# Reading a minibinder interface on a VOC domain protein

The target is a VOC domain-containing protein from Azospirillaceae. Its site consists largely of strands, with neighbouring loops and helices.

Target sequence: MELTVQRGFVAAHGADVVRFFTTIFGFRQGAFPGLETPHLILTTDEEASQFLFICESDTPSSAPGDDHLGFHLDTAADIDACLAACRHWQEQEGGVEIRVLDDLDLEQTLTHAFYVRYRLPIWFDIQHIAAKPGFEPARRWRFG

Starting minibinder, 75 residues: MKIKFFLANFKLGNYEVRFYFDDDDGLYHLWVYDKEEDVWYHAEADDDHVDDMLFFFFEENGDDDLFFFLLQFRR

Predicted starting complex, target first:
């Protein structure tokens, strides 16, 4: 997954962004050898099976509509622990914006979530989505 | 604490869309909630067909901005 940010971002904020995501979300910092454009790579594991790529650009992109990048956690309790960690960071350093949501209680799912923004030009939706008993999609497709 | 997976998670008019890659099955997953009909749709694709899935649901149905946004979540 790629985000683009303004020129100068990595020098000004890169260390703080890396420390925030590694401390709170357990990401690892990676590197793209041979890329001279200032960038950050944050991975979910040593194998980089999922990653956040942050690259400087003259024309930084924005998400359409009310779009967020989501991180799914294993349990609702993990959401509460993550929120507490984000609030602690906010108290210590500032620059963390937090928006706590009421649970989204739909007929087939329950979502426990909050939004957080730190330095990057997008909100992150930190969520746990639980299926209710009897959940089935109305239609399924498989490609491949 | 470990992130289970990344999600693109957004509202698009009548729909709520979730798009992610699941390490356990090696597939991309797309969940679309239709708020008016109160139903979920589900699709899944391997690496070779994820573009076909996204094209089928979004570009072919006239939402190019969403299609290009979702392409950023490919591995």
């Amino acid at each position: 997954m790629e985000l683009t940010v303004q020129r100068g971002f990595v020098a000004a904020h890169g260390a703080d962004v890396v420390r925030f995501f590694t401390t709170i979300f357990g990401f690892r910092q990676g590197a793209f050898p041979g890329l001279e454009t200032p960038h950050l790579i944050l991975t979910t594991d040593e194998e980089a099976s999922q990653f956040l790529f942050i690259c400087e650009s003259d024309t930084p992109s924005s998400a359409p509509g009310d779009d967020h990048l989501g991180f799914h956690l294993d349990t609702a309790a993990d959401i509460d622990a993550c929120l507490a960690a984000c609030r602690h960071w906010q108290e210590q350093e500032g620059g963390v914006e937090i928006r706590v949501l009421d649970d989204l209680d739909l007929e087939q799912t329950l979502t426990h979530a909050f939004y957080v923004r730190y330095r990057l030009p997008i909100w992150f939706d930190i969520q746990h989505i639980a299926a209710k008993p009897g959940f089935e999609p109305a239609r399924r497709w498989r490609f491949g | 604490m470990k992130i289970k997976f990344f999600l693109a998670n957004f509202k698009l008019g009548n729909y709520e869309v979730r798009f992610y890659f699941d390490d356990d099955d090696g597939l991309y997953h797309l969940w679309v909630y239709d708020k008016e009909e109160d139903v979920w749709y589900h699709a899944e694709a391997d690496d070779d067909h994820v573009d076909d899935m996204l094209f089928f649901f979004f570009e072919e149905n006239g939402d190019d901005d969403l299609f290009f946004f979702l392409l950023q979540f490919r591995r």

Initially, binder strand 1 pairs with the target's His68 to His72, beside a pocket lined by target Phe27, Thr44, Gln50, Phe51, Leu52 and Phe71. Binder strand 4 pairs with the target's tail, Ala138 to Phe143.

Every structure and binding verdict here is computed, not measured. Each candidate makes substitutions in the incumbent, the best binder so far, and is compared with it.

## 1. F5H+E44K+F69Y

The candidate under evaluation is F5H+E44K+F69Y, and it is predicted to bind more loosely than the starting design, which stays. No reliable pose emerges. Previously, binder Phe5 lay against target His72, binder Phe69 against target Ala63 and Pro64, and binder Glu44 formed a salt bridge with target Arg142. Lysine could turn that attraction into repulsion, but its effect is not isolated.

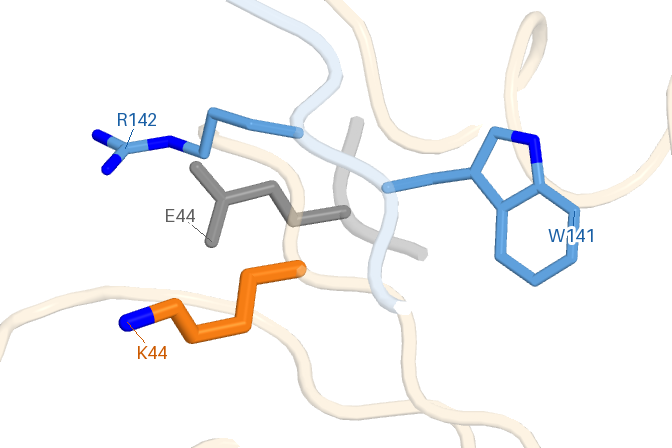
E44K near target Trp141 and Arg142, with the old side chain gray, the new one orange and target residues blue. The close-ups each come from a single predicted structure, whose polar contacts are dashed; the discussion ignores those that don't recur across predictions.

## 2. L7F

With L7F included, the binder is expected to outbind the incumbent, and the substitution carries forward. Binder Leu7 contacted target Gly70 and Gln127; the larger phenylalanine meets target Asp67 instead. The strand shifts register, meaning that its residues change partners: binder Phe5 replaces Phe6 in the pocket, and Phe6 pairs with target Gly70. The gain may reflect this whole rearrangement.

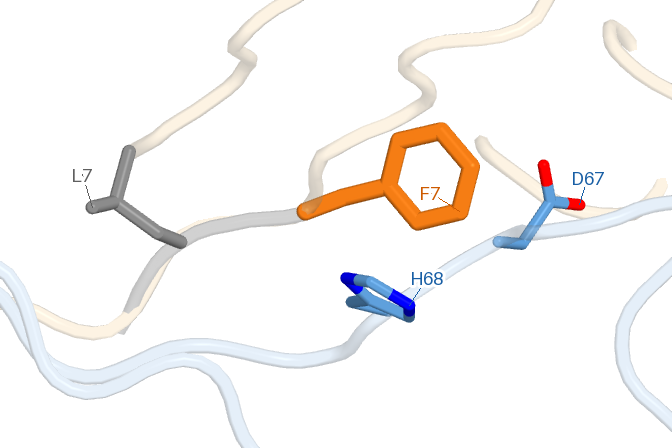
L7F near target Asp67 and His68, with the old binder laid onto the new pose.

## 3. F21V

Predicted binding with F21V holds, so the incumbent stays. Binder Phe21, on strand 2, only grazed target Ser49 and Gln50, and valine still grazes Gln50. The ring probably contributed little. Strand 1 also slips back toward its original register, with no evident net cost.

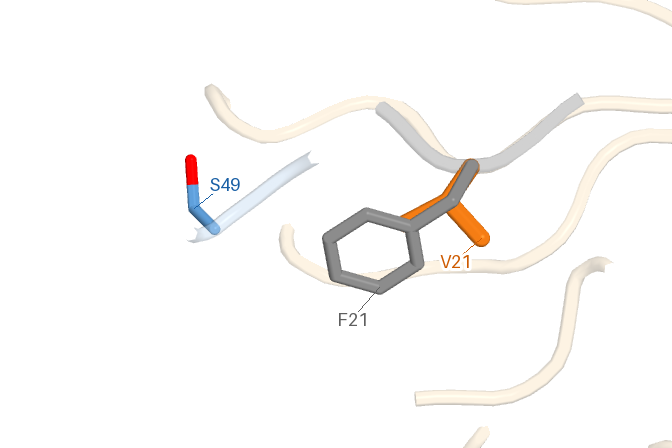
F21V beside target Ser49.

## 4. F5E+Q72S

Against the incumbent, F5E+Q72S is predicted to be far worse and is dropped. Binder Phe5 filled the pocket, whereas glutamate merely brushes target Gln50, Phe71 and His72. Binder Ser72 gains a backbone hydrogen bond to target Met1, which glutamine hardly reached. A charge beside a largely hydrophobic pocket is plausibly costly, though either substitution could contribute.

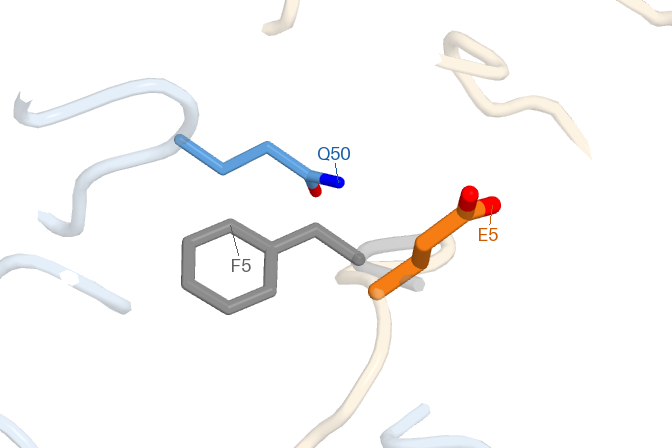
F5E near target Gln50, with the old binder laid onto the new pose.

## 5. F10M+Y33L+A45P

Here F10M+Y33L+A45P is evaluated, giving a far looser predicted binder that is discarded. It has no dependable pose. Binder Phe10 had rested on target His68 and Asp125, and binder Tyr33 on target Leu106. Binder Ala45 scarcely met target Phe143, but proline lacks a backbone amide hydrogen and could distort strand 4. Losing the two rings may also matter.

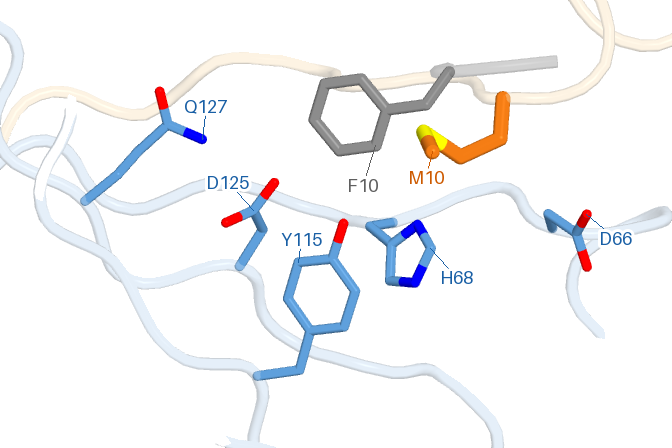
F10M with target Asp66, His68, Tyr115, Asp125 and Gln127.

## 6. H49E

With H49E in place, the binder is expected to track the incumbent closely, and the substitution is not kept. Both histidine and glutamate at this loop position lie against target Phe143 and Gly144, suggesting that the contact needs no ring.

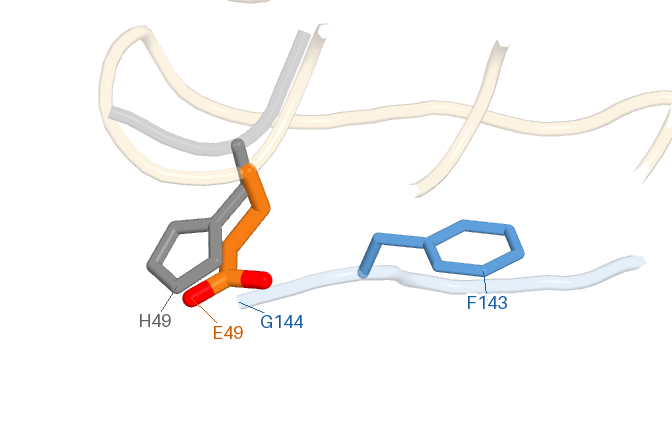
H49E beside target Phe143 and Gly144.

## 7. M1I+F69Y

Modelled binding with M1I+F69Y holds, leaving the incumbent in place. Binder Ile1 keeps methionine's contacts with target Leu73 and Cys82 but loses Phe25 and Asp78. On binder helix 2, Tyr69 reaches target Pro64, where phenylalanine had no consistent partner. These changes may cancel, or each may matter little.

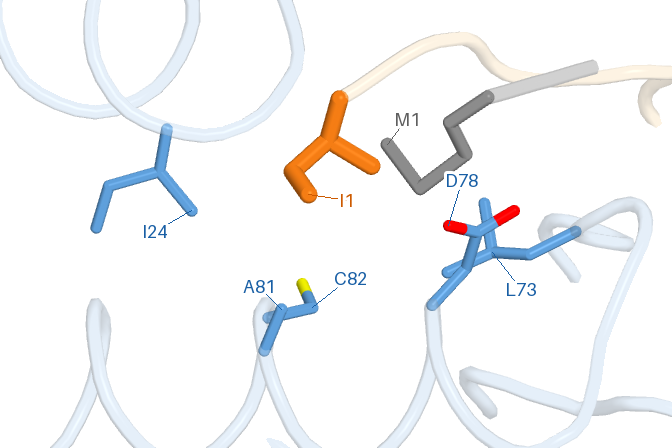
M1I near target Leu73, Asp78 and Cys82, with the old binder laid onto the new pose.

## 8. V39W

Compared with the incumbent, V39W gives worse predicted binding and is set aside. On binder strand 4, valine and tryptophan both rest against target Ala138. The extra bulk finds no new partner, but the contacts do not explain the decline.

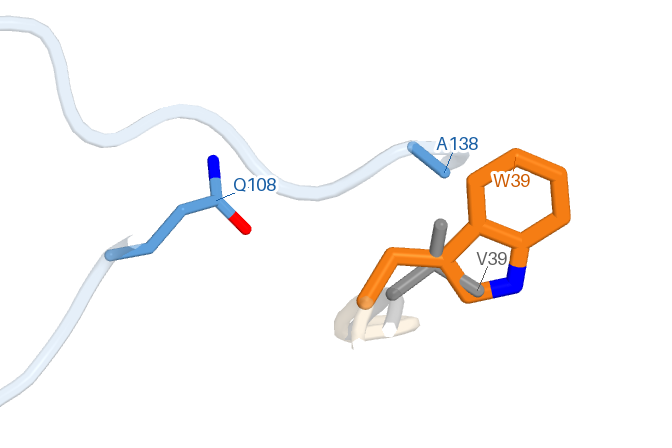
V39W near target Gln108 and Ala138.

## 9. A45G+F56I

The candidate is A45G+F56I, and it is computed to bind more loosely than the incumbent, which remains. On binder helix 1, Phe56 touched target Trp141 and Phe143; isoleucine retains only Phe143. Binder Gly45, like alanine, just skims target Phe143. Lost aromatic packing and a more flexible strand are both plausible causes, and strand 1 shifts too.

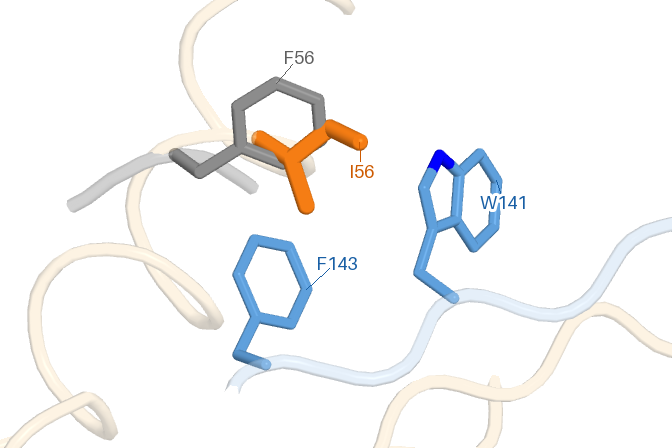
F56I beside target Trp141 and Phe143.

## 10. F5H

Carrying F5H, the binder is expected to match the incumbent, which stays. Binder Phe5 occupied the pocket; histidine instead pairs with target His72 while binder Phe6 moves into the pocket. A hydrophobic neighbour apparently compensates. Since F69Y also appeared in a neutral candidate, suspicion for candidate 1 leans toward E44K, although the backgrounds differ.

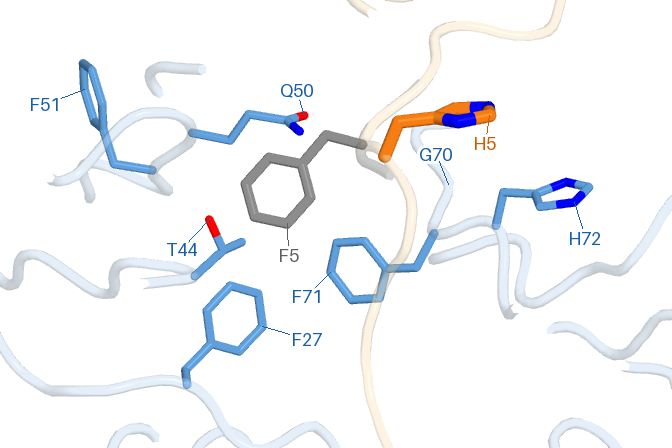
F5H among target Phe27, Gln50, Phe51, Phe71 and His72.

## 11. F6I+F10R+V39Q

Predicted binding with F6I+F10R+V39Q improves, and all three substitutions carry forward. Binder Phe6 paired with target Gly70; Ile6 now fills the pocket, while binder Phe5 pairs with target His72 and binder Phe7 with target Gly70.

Binder Arg10 trades phenylalanine's contacts with target His68 and Asp125 for a salt bridge to target Asp67. Binder Gln39 touches target Ala138, as valine did. A branched hydrophobe in the pocket and a complementary charge both make chemical sense, but neither can be credited separately.

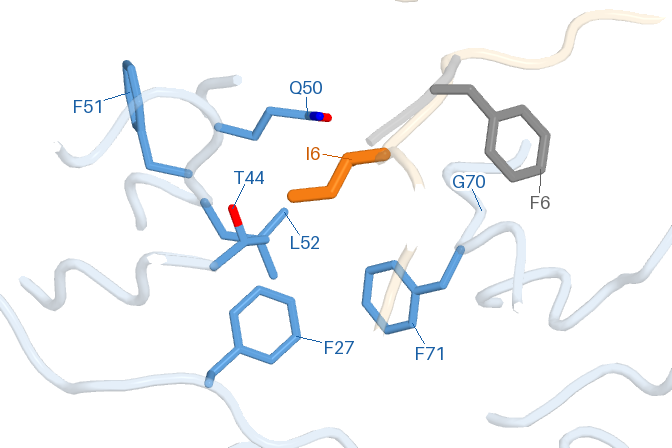
F6I among target Phe27, Thr44, Phe51, Leu52 and Phe71, with the old binder laid onto the new pose.

## 12. M1Y+I6F+A8Y

Set against the incumbent, M1Y+I6F+A8Y is predicted to be worse and is dropped. Binder Tyr1 keeps methionine's partners, target Leu73 and Cys82, and adds others, including a hydrogen bond to the backbone of target Ile24. Binder Tyr8 hydrogen-bonds to target Asp67, whereas alanine made little contact. Binder Phe6 stays in the pocket but loses target Leu52. Isoleucine may fit better, or the bulky tyrosines may strain the pose; added contacts do not guarantee a gain.

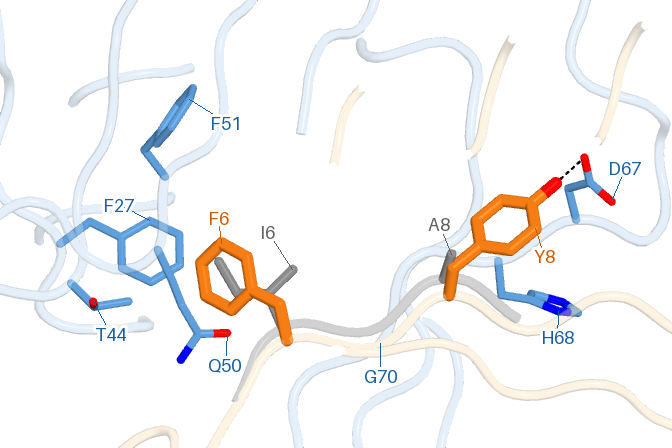
I6F and A8Y with target Phe27, Gln50, Phe51, Asp67 and His68.

## 13. I3Y

Under evaluation is I3Y, a looser predicted binder than the incumbent, which stands. In the binder's opening loop, tyrosine keeps isoleucine's contacts with target Phe25, Phe27, Phe71 and Leu73, and hydrogen-bonds to the Phe25 backbone. However, binder Met1 loses target Cys82, and binder Phe5 loses its pairing with target His72. The larger ring probably displaces its neighbours.

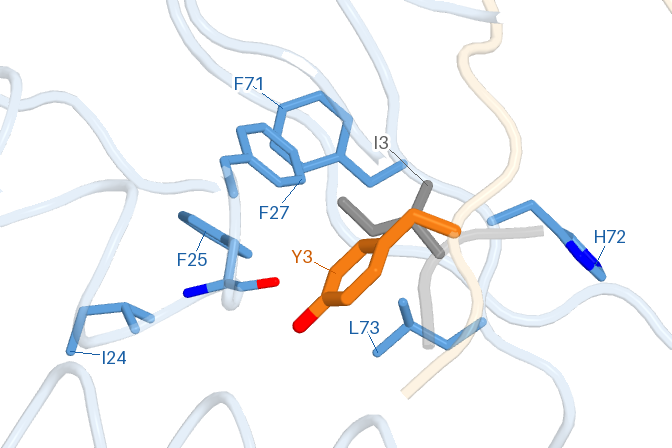
I3Y among target Phe25, Phe27, Phe71 and Leu73.

## 14. F5L+I6P

With F5L+I6P included, the binder is expected to fall far short of the incumbent and is discarded. The complex cannot be placed reliably. Binder Phe5 had paired with target His72, while binder Ile6 filled the pocket and hydrogen-bonded through its backbone to target Gln50. Proline could disrupt both packing and strand geometry, making it the likelier culprit, though leucine is not tested alone.

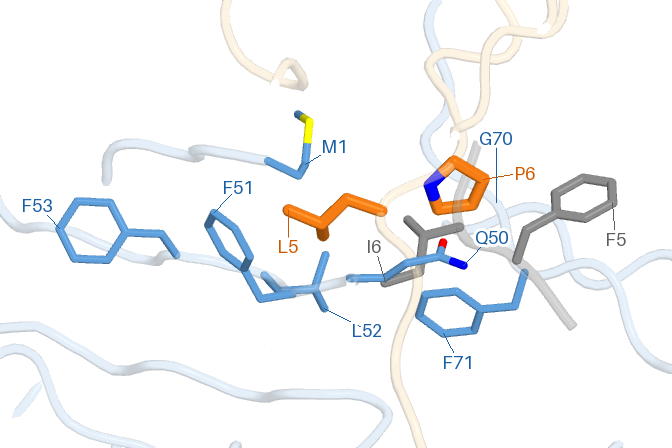
I6P and F5L near target Gln50, Phe51, Leu52 and Phe71, with the variant laid onto the earlier design's pose.

## 15. R10H+F21Y+D23P

Computed binding with R10H+F21Y+D23P holds, and the incumbent stays. Binder His10 replaces the salt bridge to target Asp67 with a hydrogen bond, and binder Tyr21 remains as peripheral as phenylalanine. In a binder loop, Pro23 gives up aspartate's hydrogen bond to target Ser49, removes a like charge near target Asp45 and rests on target Gln50. Gains and losses may balance.

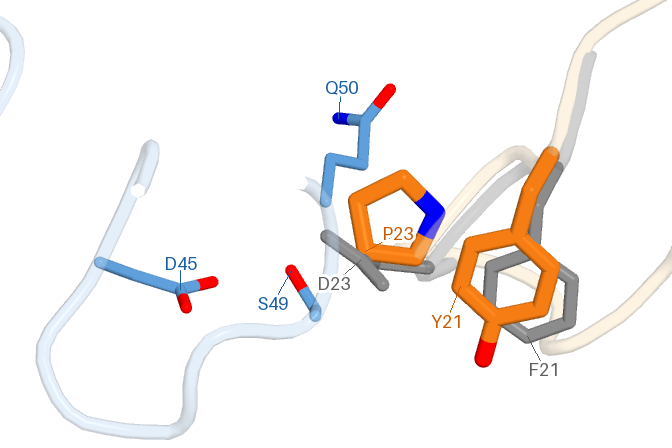
D23P and F21Y near target Asp45, Ser49 and Gln50.

## 16. F5N+R18Q

Relative to the incumbent, F5N+R18Q is predicted to be better, and both substitutions are kept. Binder Asn5 preserves phenylalanine's backbone pairing with target His72 and adds another hydrogen bond to it. On binder strand 2, Gln18 keeps arginine's hydrogen bond to target Gln127, loses contact with target Ile129 and also bonds to His72. Neutral amides seem to suit this polar patch, though their contributions are not separated.

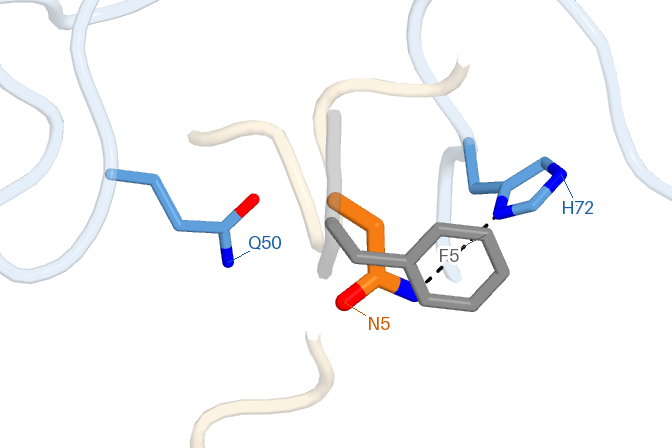
F5N beside target Gln50 and His72.

## 17. K4R+F73S

The candidate K4R+F73S is predicted to bind about as tightly as the incumbent, which is retained. Binder Arg4 keeps lysine's pairing with target His72 and adds a backbone hydrogen bond to target Gln50. Binder Ser73 loses phenylalanine's contacts with target Met1 and Leu69. That helix 2 packing may be dispensable, or its loss may be offset.

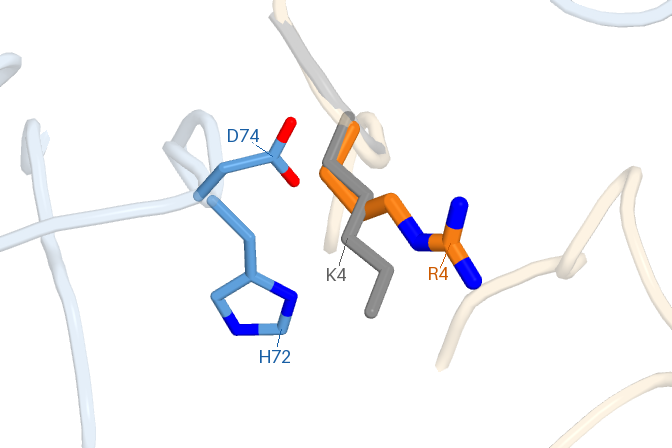
K4R near target His72 and Asp74.

## What this target wants from a binder

The best design is candidate 16, carrying F5N+F6I+L7F+F10R+R18Q+V39Q. It is predicted to bind far better than the start, with a confidently modelled interface.

Final sequence: MKIKNIFANRKLGNYEVQFYFDDDDGLYHLWVYDKEEDQWYHAEADDDHVDDMLFFFFEENGDDDLFFFLLQFRR

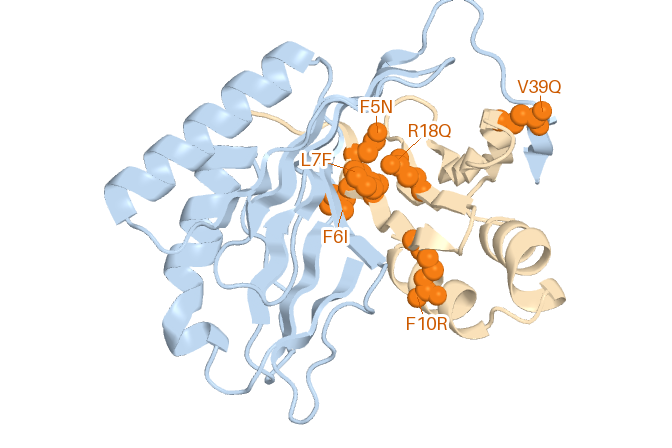
The whole final complex, with the target pale blue, the binder pale orange and side chains that differ from the start as orange spheres.

The predictions favor two paired strands supported by hydrophobic packing. In and just before binder strand 1, they favor isoleucine at positions 3 and 6, against target Phe27 and Phe71, and phenylalanine at 7, over target Gly70 and Gln127. Around these they favor polar partners: amides at binder positions 5 and 18 for target His72, and a cation or hydrogen-bond donor at 10 for target Asp67. Most of these preferences are inferred from combined substitutions.

At the target's tail, the best design keeps its original contacts. Binder Trp40, His42, Glu44 and Asp46 pair with the target backbone, Glu44 also bridges to target Arg142, and binder Phe56 and Phe57 cover target Trp141 and Phe143. Binder positions 21 and 49 appear more forgiving.

The predictions disfavor tyrosine at binder position 3 and tryptophan at 39. Less certainly, they argue against proline within either pairing strand, a negative charge at 5, a positive charge at 44 and losing the ring at 56.